# Reading the interface of a gluconokinase minibinder

The target is gluconokinase from Heteroderinae, an enzyme that phosphorylates gluconate.

Target sequence: MVLPSVIIIGGVCGSGKSTIGKELAERIGYAFLDADDLHTDEAKAKMGRAESLSDAERMPWLARISEILNANTDEKFVVACSALKRKYRSALLNGKRSERDKAIVMLVVPEEILRQRTAQRRGHFANTNLIPSQLDDLELPSQNEQEESRVVIVDGTQKVDEIVEESIRKTEN

Starting binder, 67 residues: SEALERDLRIFLDIAAAFERLLERQAAAAGTSSRRERRNNRREVRLFRNALPRTLERIRERWREELA

Backbone model:
């Protein structure tokens, strides 16, 4: 039973990426990295205004994430990164680490629950405002993608412990 | 070259992100939990490993282009 040295937790805002990623990292003894920390100030300001980022803005951000991954091949960590499109996921899986050494867990949550979760968080109306654009961007992993790469889907409406346990089970071996 | 300029931009943007991370960690030092402080140290290590490697790649590319 071997876990990948990097596990990426993806999904739309409100899907639980940071919560699940932090809990998973603690459970398995990995470091936790929030990919939002690698956005520029300009990109963060744009998202704070509920504006989506273009592919041209996201690809350099993914390159910075990949640089961290490639520089830390002896480290093990969980990354919270929305990873909404197939080409973003492919960019994250490429690099010095093998495909077996990295996995992406896409948390899937129905829109109504995303809205309920973000509405319950006072002072986070910007997160709710990003849901429509992120759902428009979201390319759910097809069966072909899941078969050809280490990308799995996990129901993000489960309890935190259940999501963490399923994420471990689906990314082993 | 475009490749050299791209690598320089990557380095500078990671360095800026690292500076913001350190500022955020310092600002939260009085309220951070033991769990958060442990992860803060791990996060710093990830960035600290990346910057010298990125810089060395830039130096190698520059040397090749000047030859």
């Amino acid at each position: 039973m071997v876990l990948p040295s990097v596990i990426i937790i993806g999904g739309v805002c409100g899907s639980g990426k940071s919560t699940i990623g932090k809990e998973l990292a603690e459970r398995i003894g990995y470091a936790f990295l929030d990919a939002d920390d690698l956005h520029t100030d300009e990109a963060k300001a744009k998202m704070g205004r509920a504006e989506s980022l273009s592919d041209a803005e996201r690809m350099p951000w993914l390159a910075r994430i990949s640089e961290i991954l490639n520089a830390n091949t002896d480290e093990k960590f969980v990354v919270a990164c929305s990873a909404l499109k197939r080409k973003y996921r492919s960019a994250l899986l490429n690099g010095k680490r093998s495909e077996r050494d990295k996995a992406i867990v896409m948390l899937v949550v129905p829109e109504e629950i995303l809205r309920q979760r973000t509405a319950q968080r006072r002072g986070h109306f910007a997160n709710t405002n990003l849901i429509p654009s992120q759902l428009d961007d979201l390319e759910l992993p097809s069966q072909n993608e899941q078969e050809e790469s280490r990308v799995v889907i996990v129901d993000g409406t489960q309890k935190v412990d259940e999501i963490v346990e399923e994420s471990i089970r689906k990314t082993e071996n | 070259s475009e490749a050299l300029e791209r690598d320089l931009r990557i380095f500078l943007d990671i360095a800026a992100a690292f500076e913001r991370l350190l500022e955020r960690q310092a600002a939260a030092a009085g309220t951070s939990s033991r769990r958060e402080r442990r992860n803060n140290r791990r996060e710093v290590r990830l960035f600290r490993n990346a910057l010298p490697r990125t810089l060395e790649r830039i130096r190698e590319r520059w040397r090749e282009e000047l030859a």

The site on the target has a hydrophobic middle, formed by L38 and I68 on helices and A31, F32 and F77 on strands. Around it lie charged residues, including D37, D41, R64, E67 and E75. The binder lays two helices across this surface.

All structures and binding outcomes here are computed predictions, not measurements. Each mutant of the binder is made from the best design so far, called the baseline, and compared with it.

## 1. D13→L + L21→V + N39→P

Predicted binding is greatly reduced by D13→L + L21→V + N39→P, and the mutant cannot be placed reliably on the target. In the baseline, D13 on helix 1 forms a salt bridge with target R64, L21 grazes target D37, and N39 on helix 2 hydrogen-bonds to the backbone of target F32. Leucine cannot make the salt bridge and proline may distort the helix, but their effects cannot be separated here.

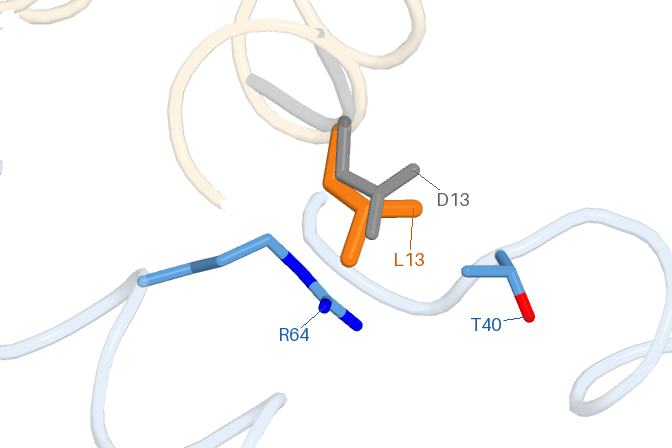
D13→L overlaid on the baseline pose, with the old side chain in gray, the new one in orange, and target T40 and R64 in blue. In every panel, a dashed line is a polar contact in that particular model; the discussion ignores those that don't recur across predictions.

## 2. I14→L

I14→L improves predicted binding. On helix 1, isoleucine rests against target R64 and E67; leucine keeps both contacts and also reaches I68. Binder R45 additionally packs against target E75. Leucine branches farther from the backbone than isoleucine, which probably suits the shape of this hydrophobic patch. This mutant becomes the baseline.

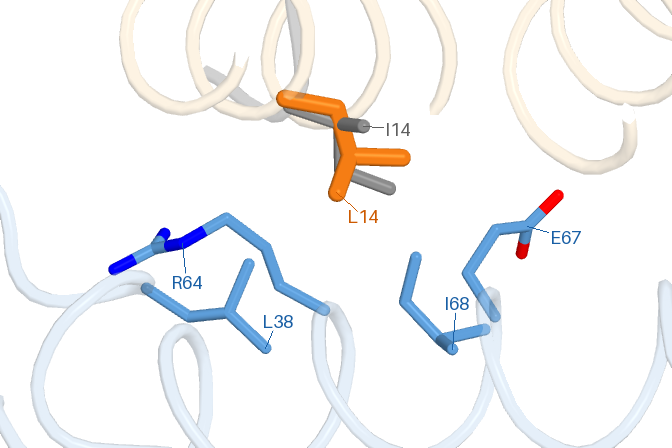
I14→L among target L38, R64, E67 and I68.

## 3. I10→K

I10→K brings a large predicted loss. The helix 1 isoleucine lies against target E67, whereas lysine finds no lasting partner. Binder L14 also loses its packing with E67, and binder T54 its hydrogen bond to it. A positive charge beside a glutamate looks attractive, but nonpolar packing seems more useful here, perhaps because it steadies the neighboring contacts.

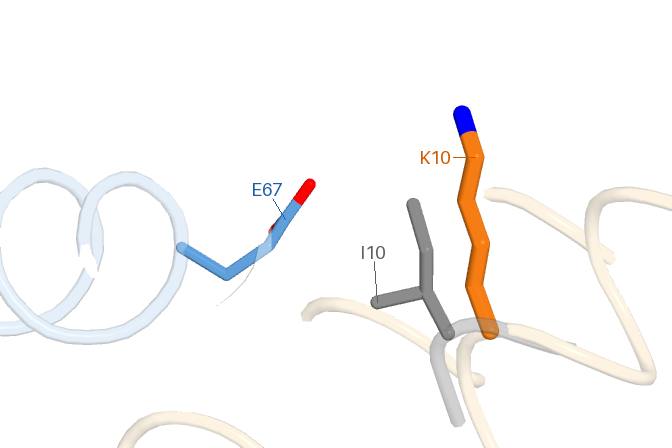
I10→K beside target E67.

## 4. R24→I + L46→E + N49→W

With R24→I + L46→E + N49→W, predicted binding is much weaker, and no dependable bound arrangement emerges. In the baseline, R24 pairs with target D37, L46 nestles against target N72, E75 and F77, and N49 hydrogen-bonds to N72. Placing a carboxylate near E75 and an aromatic ring is plausibly costly, although losing either polar interaction could contribute.

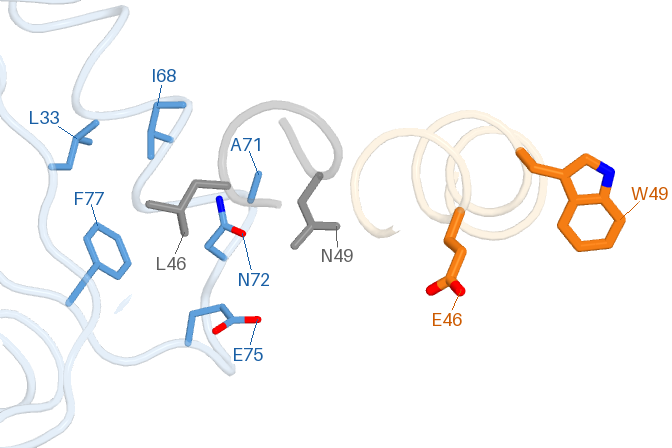
L46→E + N49→W overlaid on the baseline pose, with target L33, I68, A71, N72, E75 and F77.

## 5. L46→Y

L46→Y sharply reduces predicted binding. On helix 2, tyrosine retains leucine's contacts with target N72, E75 and F77 and adds A31, while binder R45 stops packing against E75. These small differences do not explain so large a loss. The bigger, hydroxyl-bearing ring may simply fit poorly in a space that suits leucine.

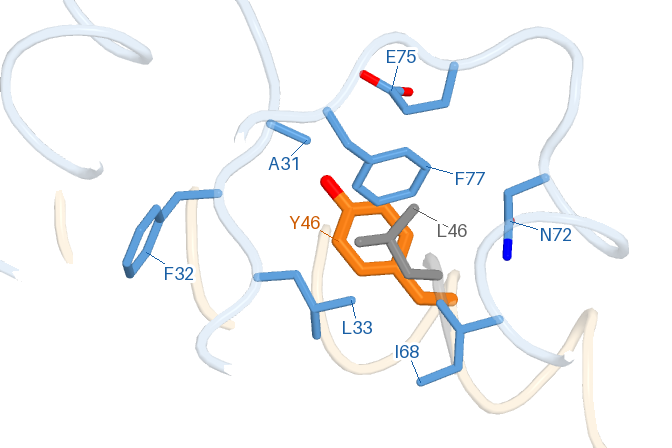
L46→Y with nearby target residues, including A31, N72, E75 and F77.

## 6. A17→N + R24→Q + R45→L

A large predicted loss follows A17→N + R24→Q + R45→L. On helix 1, N17 keeps alanine's contact with target L38 and adds hydrogen bonds to target R64 and the backbone of D37 and H39. Meanwhile, Q24 and L45 give up salt bridges to target D37 and E75, respectively, though binder R42 gains one to E75. The new bonds may not repay the lost charge pairs or the cost of burying an amide.

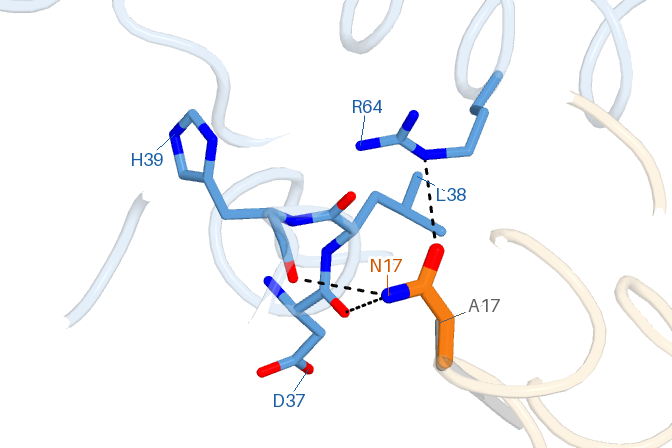
A17→N near target D37, L38, H39 and R64.

## 7. E43→D

Predicted binding is far weaker with E43→D. The helix 2 glutamate sits close to target D37, another negative charge. Aspartate keeps that charge and makes no consistent contact. Binder N39 also loses its hydrogen bond and packing with target F32, and binder R35 its packing with target E26. The damage may therefore come from loosening this stretch of helix 2.

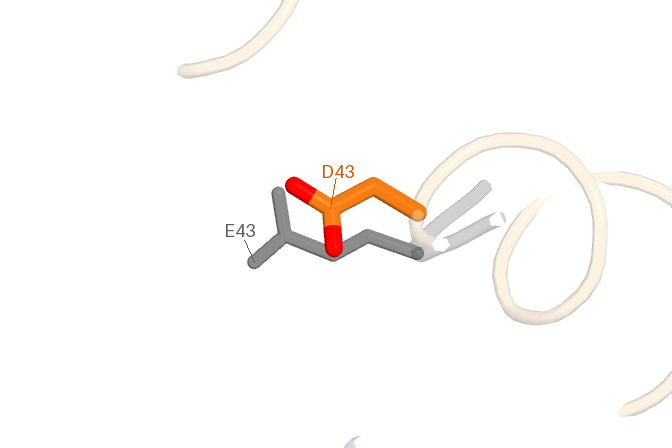
E43→D, with the earlier binder overlaid on the mutant's pose and no target residue near enough to draw.

## 8. R35→P + E43→N + R53→S

R35→P + E43→N + R53→S, all on helix 2, gives a predicted gain. N43 removes the negative charge near target D37 and hydrogen-bonds to the backbone of target F32. P35 gives up salt bridges to target E23 and E26, while S53 preserves the contact with target A71. Elsewhere, binder I10 and D13 reach target A63 and T40, and binder L14, R38 and R45 each shed a contact.

Trading repulsion for a hydrogen bond is an appealing explanation, but none of these mutations is tested alone. All three carry forward into the new baseline.

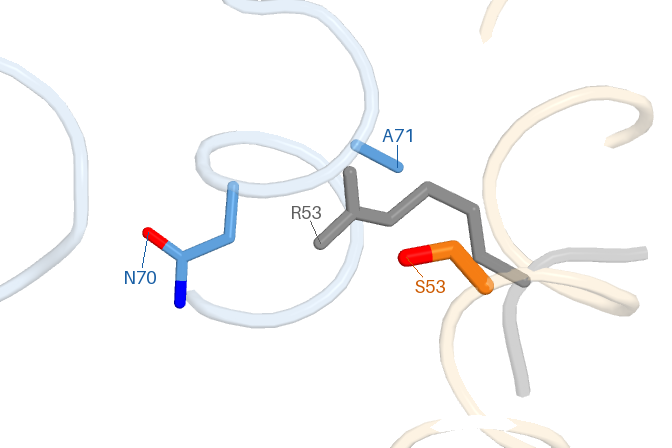
R53→S beside target N70 and A71.

## 9. N39→S + L46→S + A50→L

N39→S + L46→S + A50→L leaves predicted binding greatly reduced and the binder's placement uncertain. Serine may be too short to replace N39 against target F32, or L46 against target I68 and F77. Conversely, A50 already touches I68, so leucine could crowd it. Any of these changes might unseat helix 2.

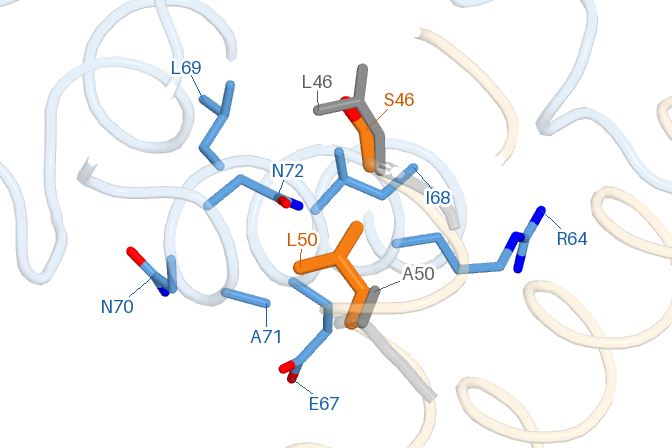
L46→S + A50→L overlaid on the baseline pose, with target R64 and E67 through N72.

## 10. R57→N

R57→N weakens predicted binding. The helix 2 arginine lies along target E67 and forms a salt bridge with it, whereas asparagine offers only a hydrogen bond. Binder T54 loses its own hydrogen bond to E67, and binder I10 and S53 lose packing, although N49 gains some. A short, neutral side chain appears to hold this glutamate less well.

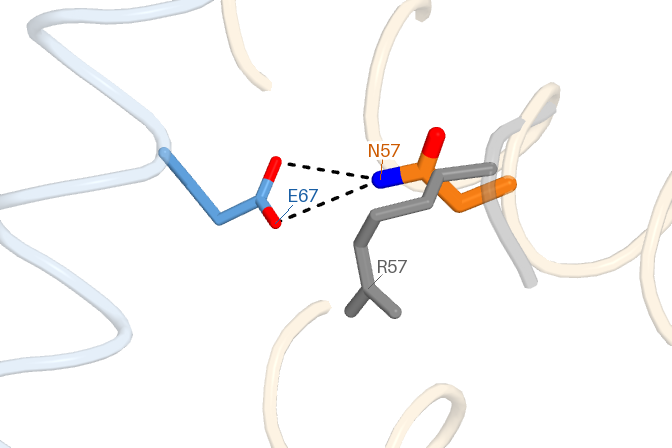
R57→N facing target E67.

## 11. R20→Y

Predicted binding is reduced by R20→Y. From helix 1, arginine forms a salt bridge with target D41 and hydrogen-bonds to the backbone of target H39. Tyrosine does neither and only brushes target D37 and K44. Arginine's polar interactions seem to outweigh the drawback of sitting near the positive K44.

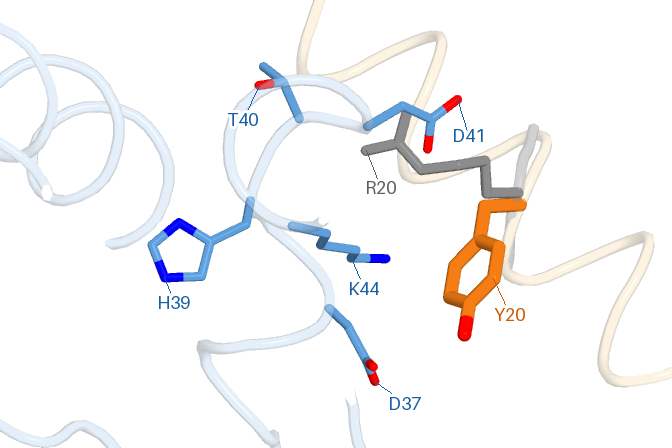
R20→Y near target D37, H39, T40, D41 and K44.

## 12. A17→M

A17→M produces a large predicted loss. Alanine touches only target L38, while methionine also reaches H39, T40 and R64. Binder L14 regains target E67, but binder I10, D13 and S53 lose their packing with target A63, T40 and A71, respectively. The longer side chain may act as a wedge, adding local contacts while disturbing the wider fit.

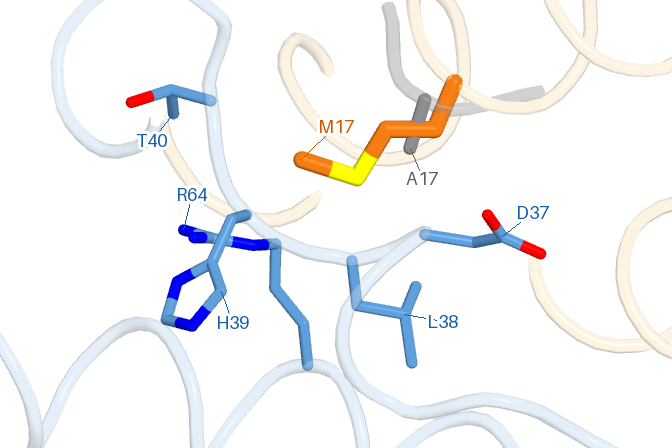
A17→M among target D37, L38, H39, T40 and R64.

## 13. F47→L

Predicted binding is essentially unchanged with F47→L. The helix 2 phenylalanine spans target L38 and I68, while leucine touches only I68. Binder A17, R20 and R42 each lose a contact, and L14 gains one. A smaller hydrophobic residue seems sufficient here, but it offers no advantage, and the baseline keeps F47.

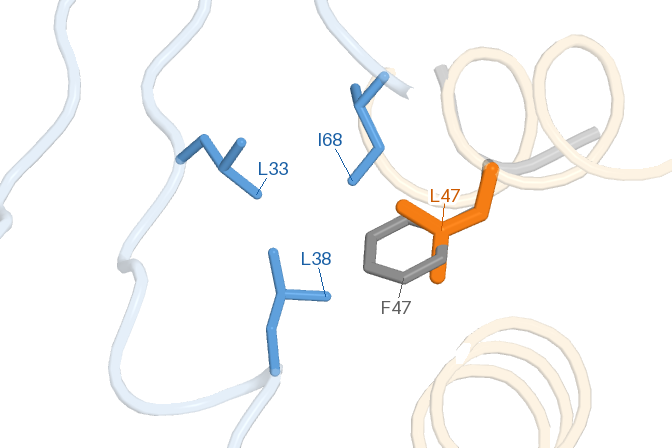
F47→L beside target L33, L38 and I68.

## 14. D13→E + T54→A + R57→Q

The combination D13→E + T54→A + R57→Q reduces predicted binding. E13 still lies against target T40 and R64 but lacks the salt bridge to R64. On helix 2, A54 hydrogen-bonds to target E67 through its backbone, and Q57 replaces the salt bridge to E67 with a hydrogen bond. Binder S53 shifts from target A71 to E67. The lost charge pairs are a likely cause, though their shares are unclear.

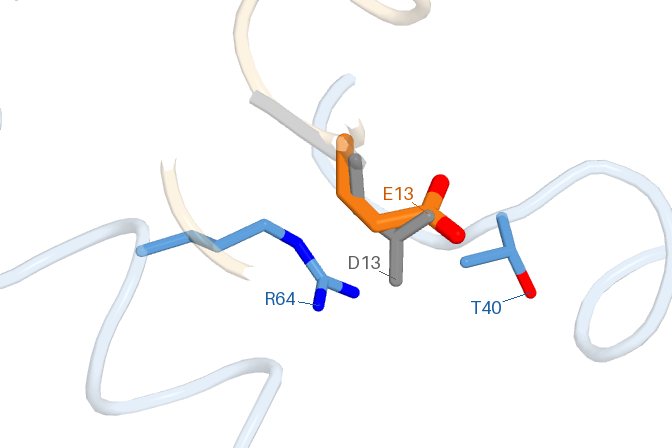
D13→E with target T40 and R64.

## 15. D13→E + N43→L + T54→S

Predicted binding is weaker for D13→E + N43→L + T54→S. Again E13 fails to form the salt bridge with target R64, suggesting that length matters as well as charge. L43 exchanges the hydrogen bond to target F32 for packing against target L33, while S54 stays in touch with target E67. Either missing polar interaction could matter, as could packing lost by binder A17, R20 and S53.

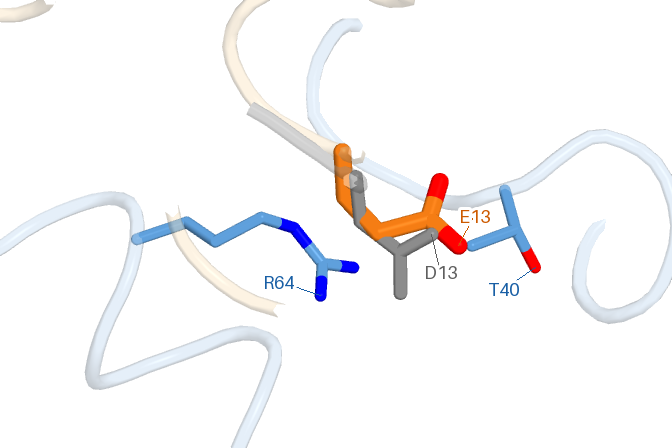
D13→E in this mutant, beside target T40 and R64.

## 16. R24→M

R24→M leaves predicted binding about the same. Methionine gives up the salt bridge from helix 1 to target D37 and merely skims that residue, while binder I10 loses contact with target A63. This salt bridge appears dispensable, perhaps because water competes well for both charges. The baseline retains R24.

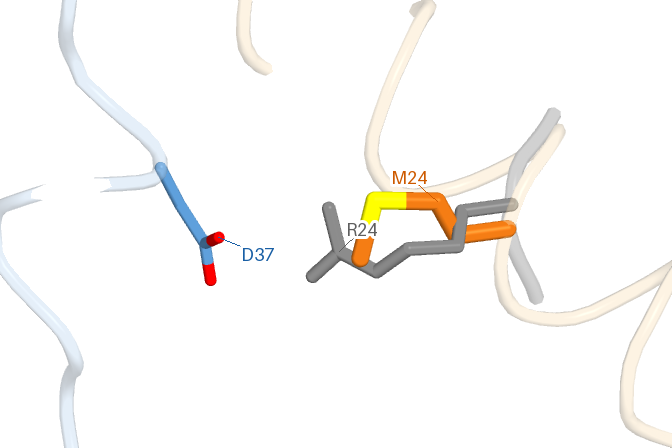
R24→M near target D37.

## 17. A17→R

With A17→R, predicted binding is much weaker. Arginine extends beyond target L38 to pair with D41 and hydrogen-bond to the backbone of H39, approaching the positive K44. Binder R20 loses its own hydrogen bond to H39 and its packing with D41, so the arginines seem to compete. Asparagine, methionine and arginine at position 17 all accompany large losses, which points to size as the shared problem.

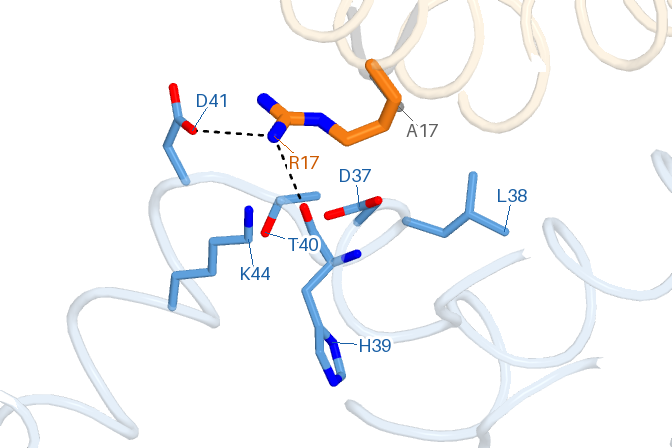
A17→R with target D37 through D41 and K44.

## 18. R57→Q

On its own, R57→Q gives a predicted loss. Glutamine hydrogen-bonds to target E67 but lacks arginine's salt bridge and packing. Binder S53 and T54 also lose packing, while L14 and N49 gain some. Since both asparagine and the longer glutamine fall short, position 57 probably benefits from arginine's charge and reach.

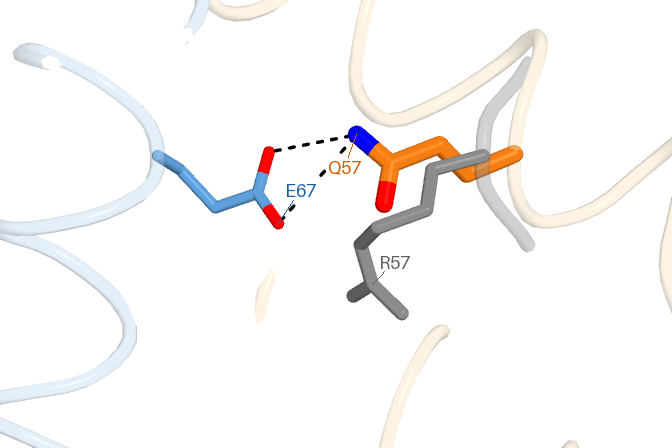
R57→Q facing target E67.

## The best design

Mutant 8 is the best overall, carrying I14→L + R35→P + E43→N + R53→S. Its predicted binding is much stronger than that of the starting design, and its interface is modelled with confidence.

Final sequence: SEALERDLRIFLDLAAAFERLLERQAAAAGTSSRPERRNNRRNVRLFRNALPSTLERIRERWREELA

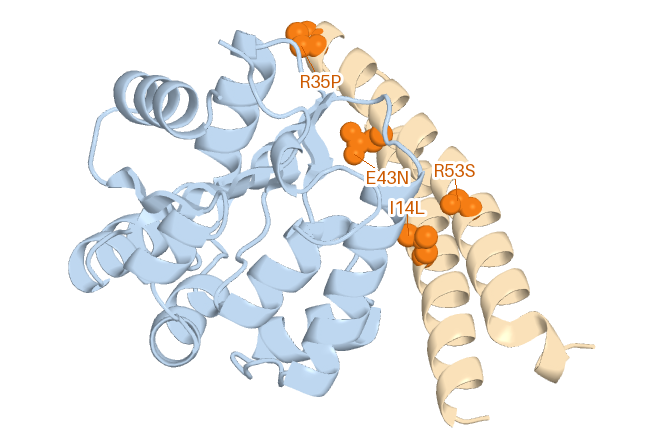
The final complex, with the target in pale blue, the binder in pale orange, and side chains that differ from the start as orange spheres.

## What this target wants from a binder

In the hydrophobic middle, the predictions favor nonpolar side chains of the appropriate size: binder L14 and A50 against target I68, binder L46 against target I68 and F77, and a small A17 against target L38. Nearby, binder position 10 prefers isoleucine to lysine, while position 47 accepts phenylalanine or leucine.

Around the rim, they favor specific charge pairs: binder R20 with target D41, binder R57 with target E67, and probably binder D13 with target R64. Asparagines at binder positions 39 and 43 appear to suit the backbone of target F32, although that evidence comes from combined mutations. The salt bridges made by binder R24 and R35 seem optional.

The predictions disfavor bulk at position 17, tyrosine at 20 or 46, aspartate at 43, and neutral amides at 57. Small polar or acidic residues at 46 are also suspect. Extra contacts alone are a poor guide on this surface, where a new side chain tends to help predicted binding only if it fits alongside the interactions that carry the interface.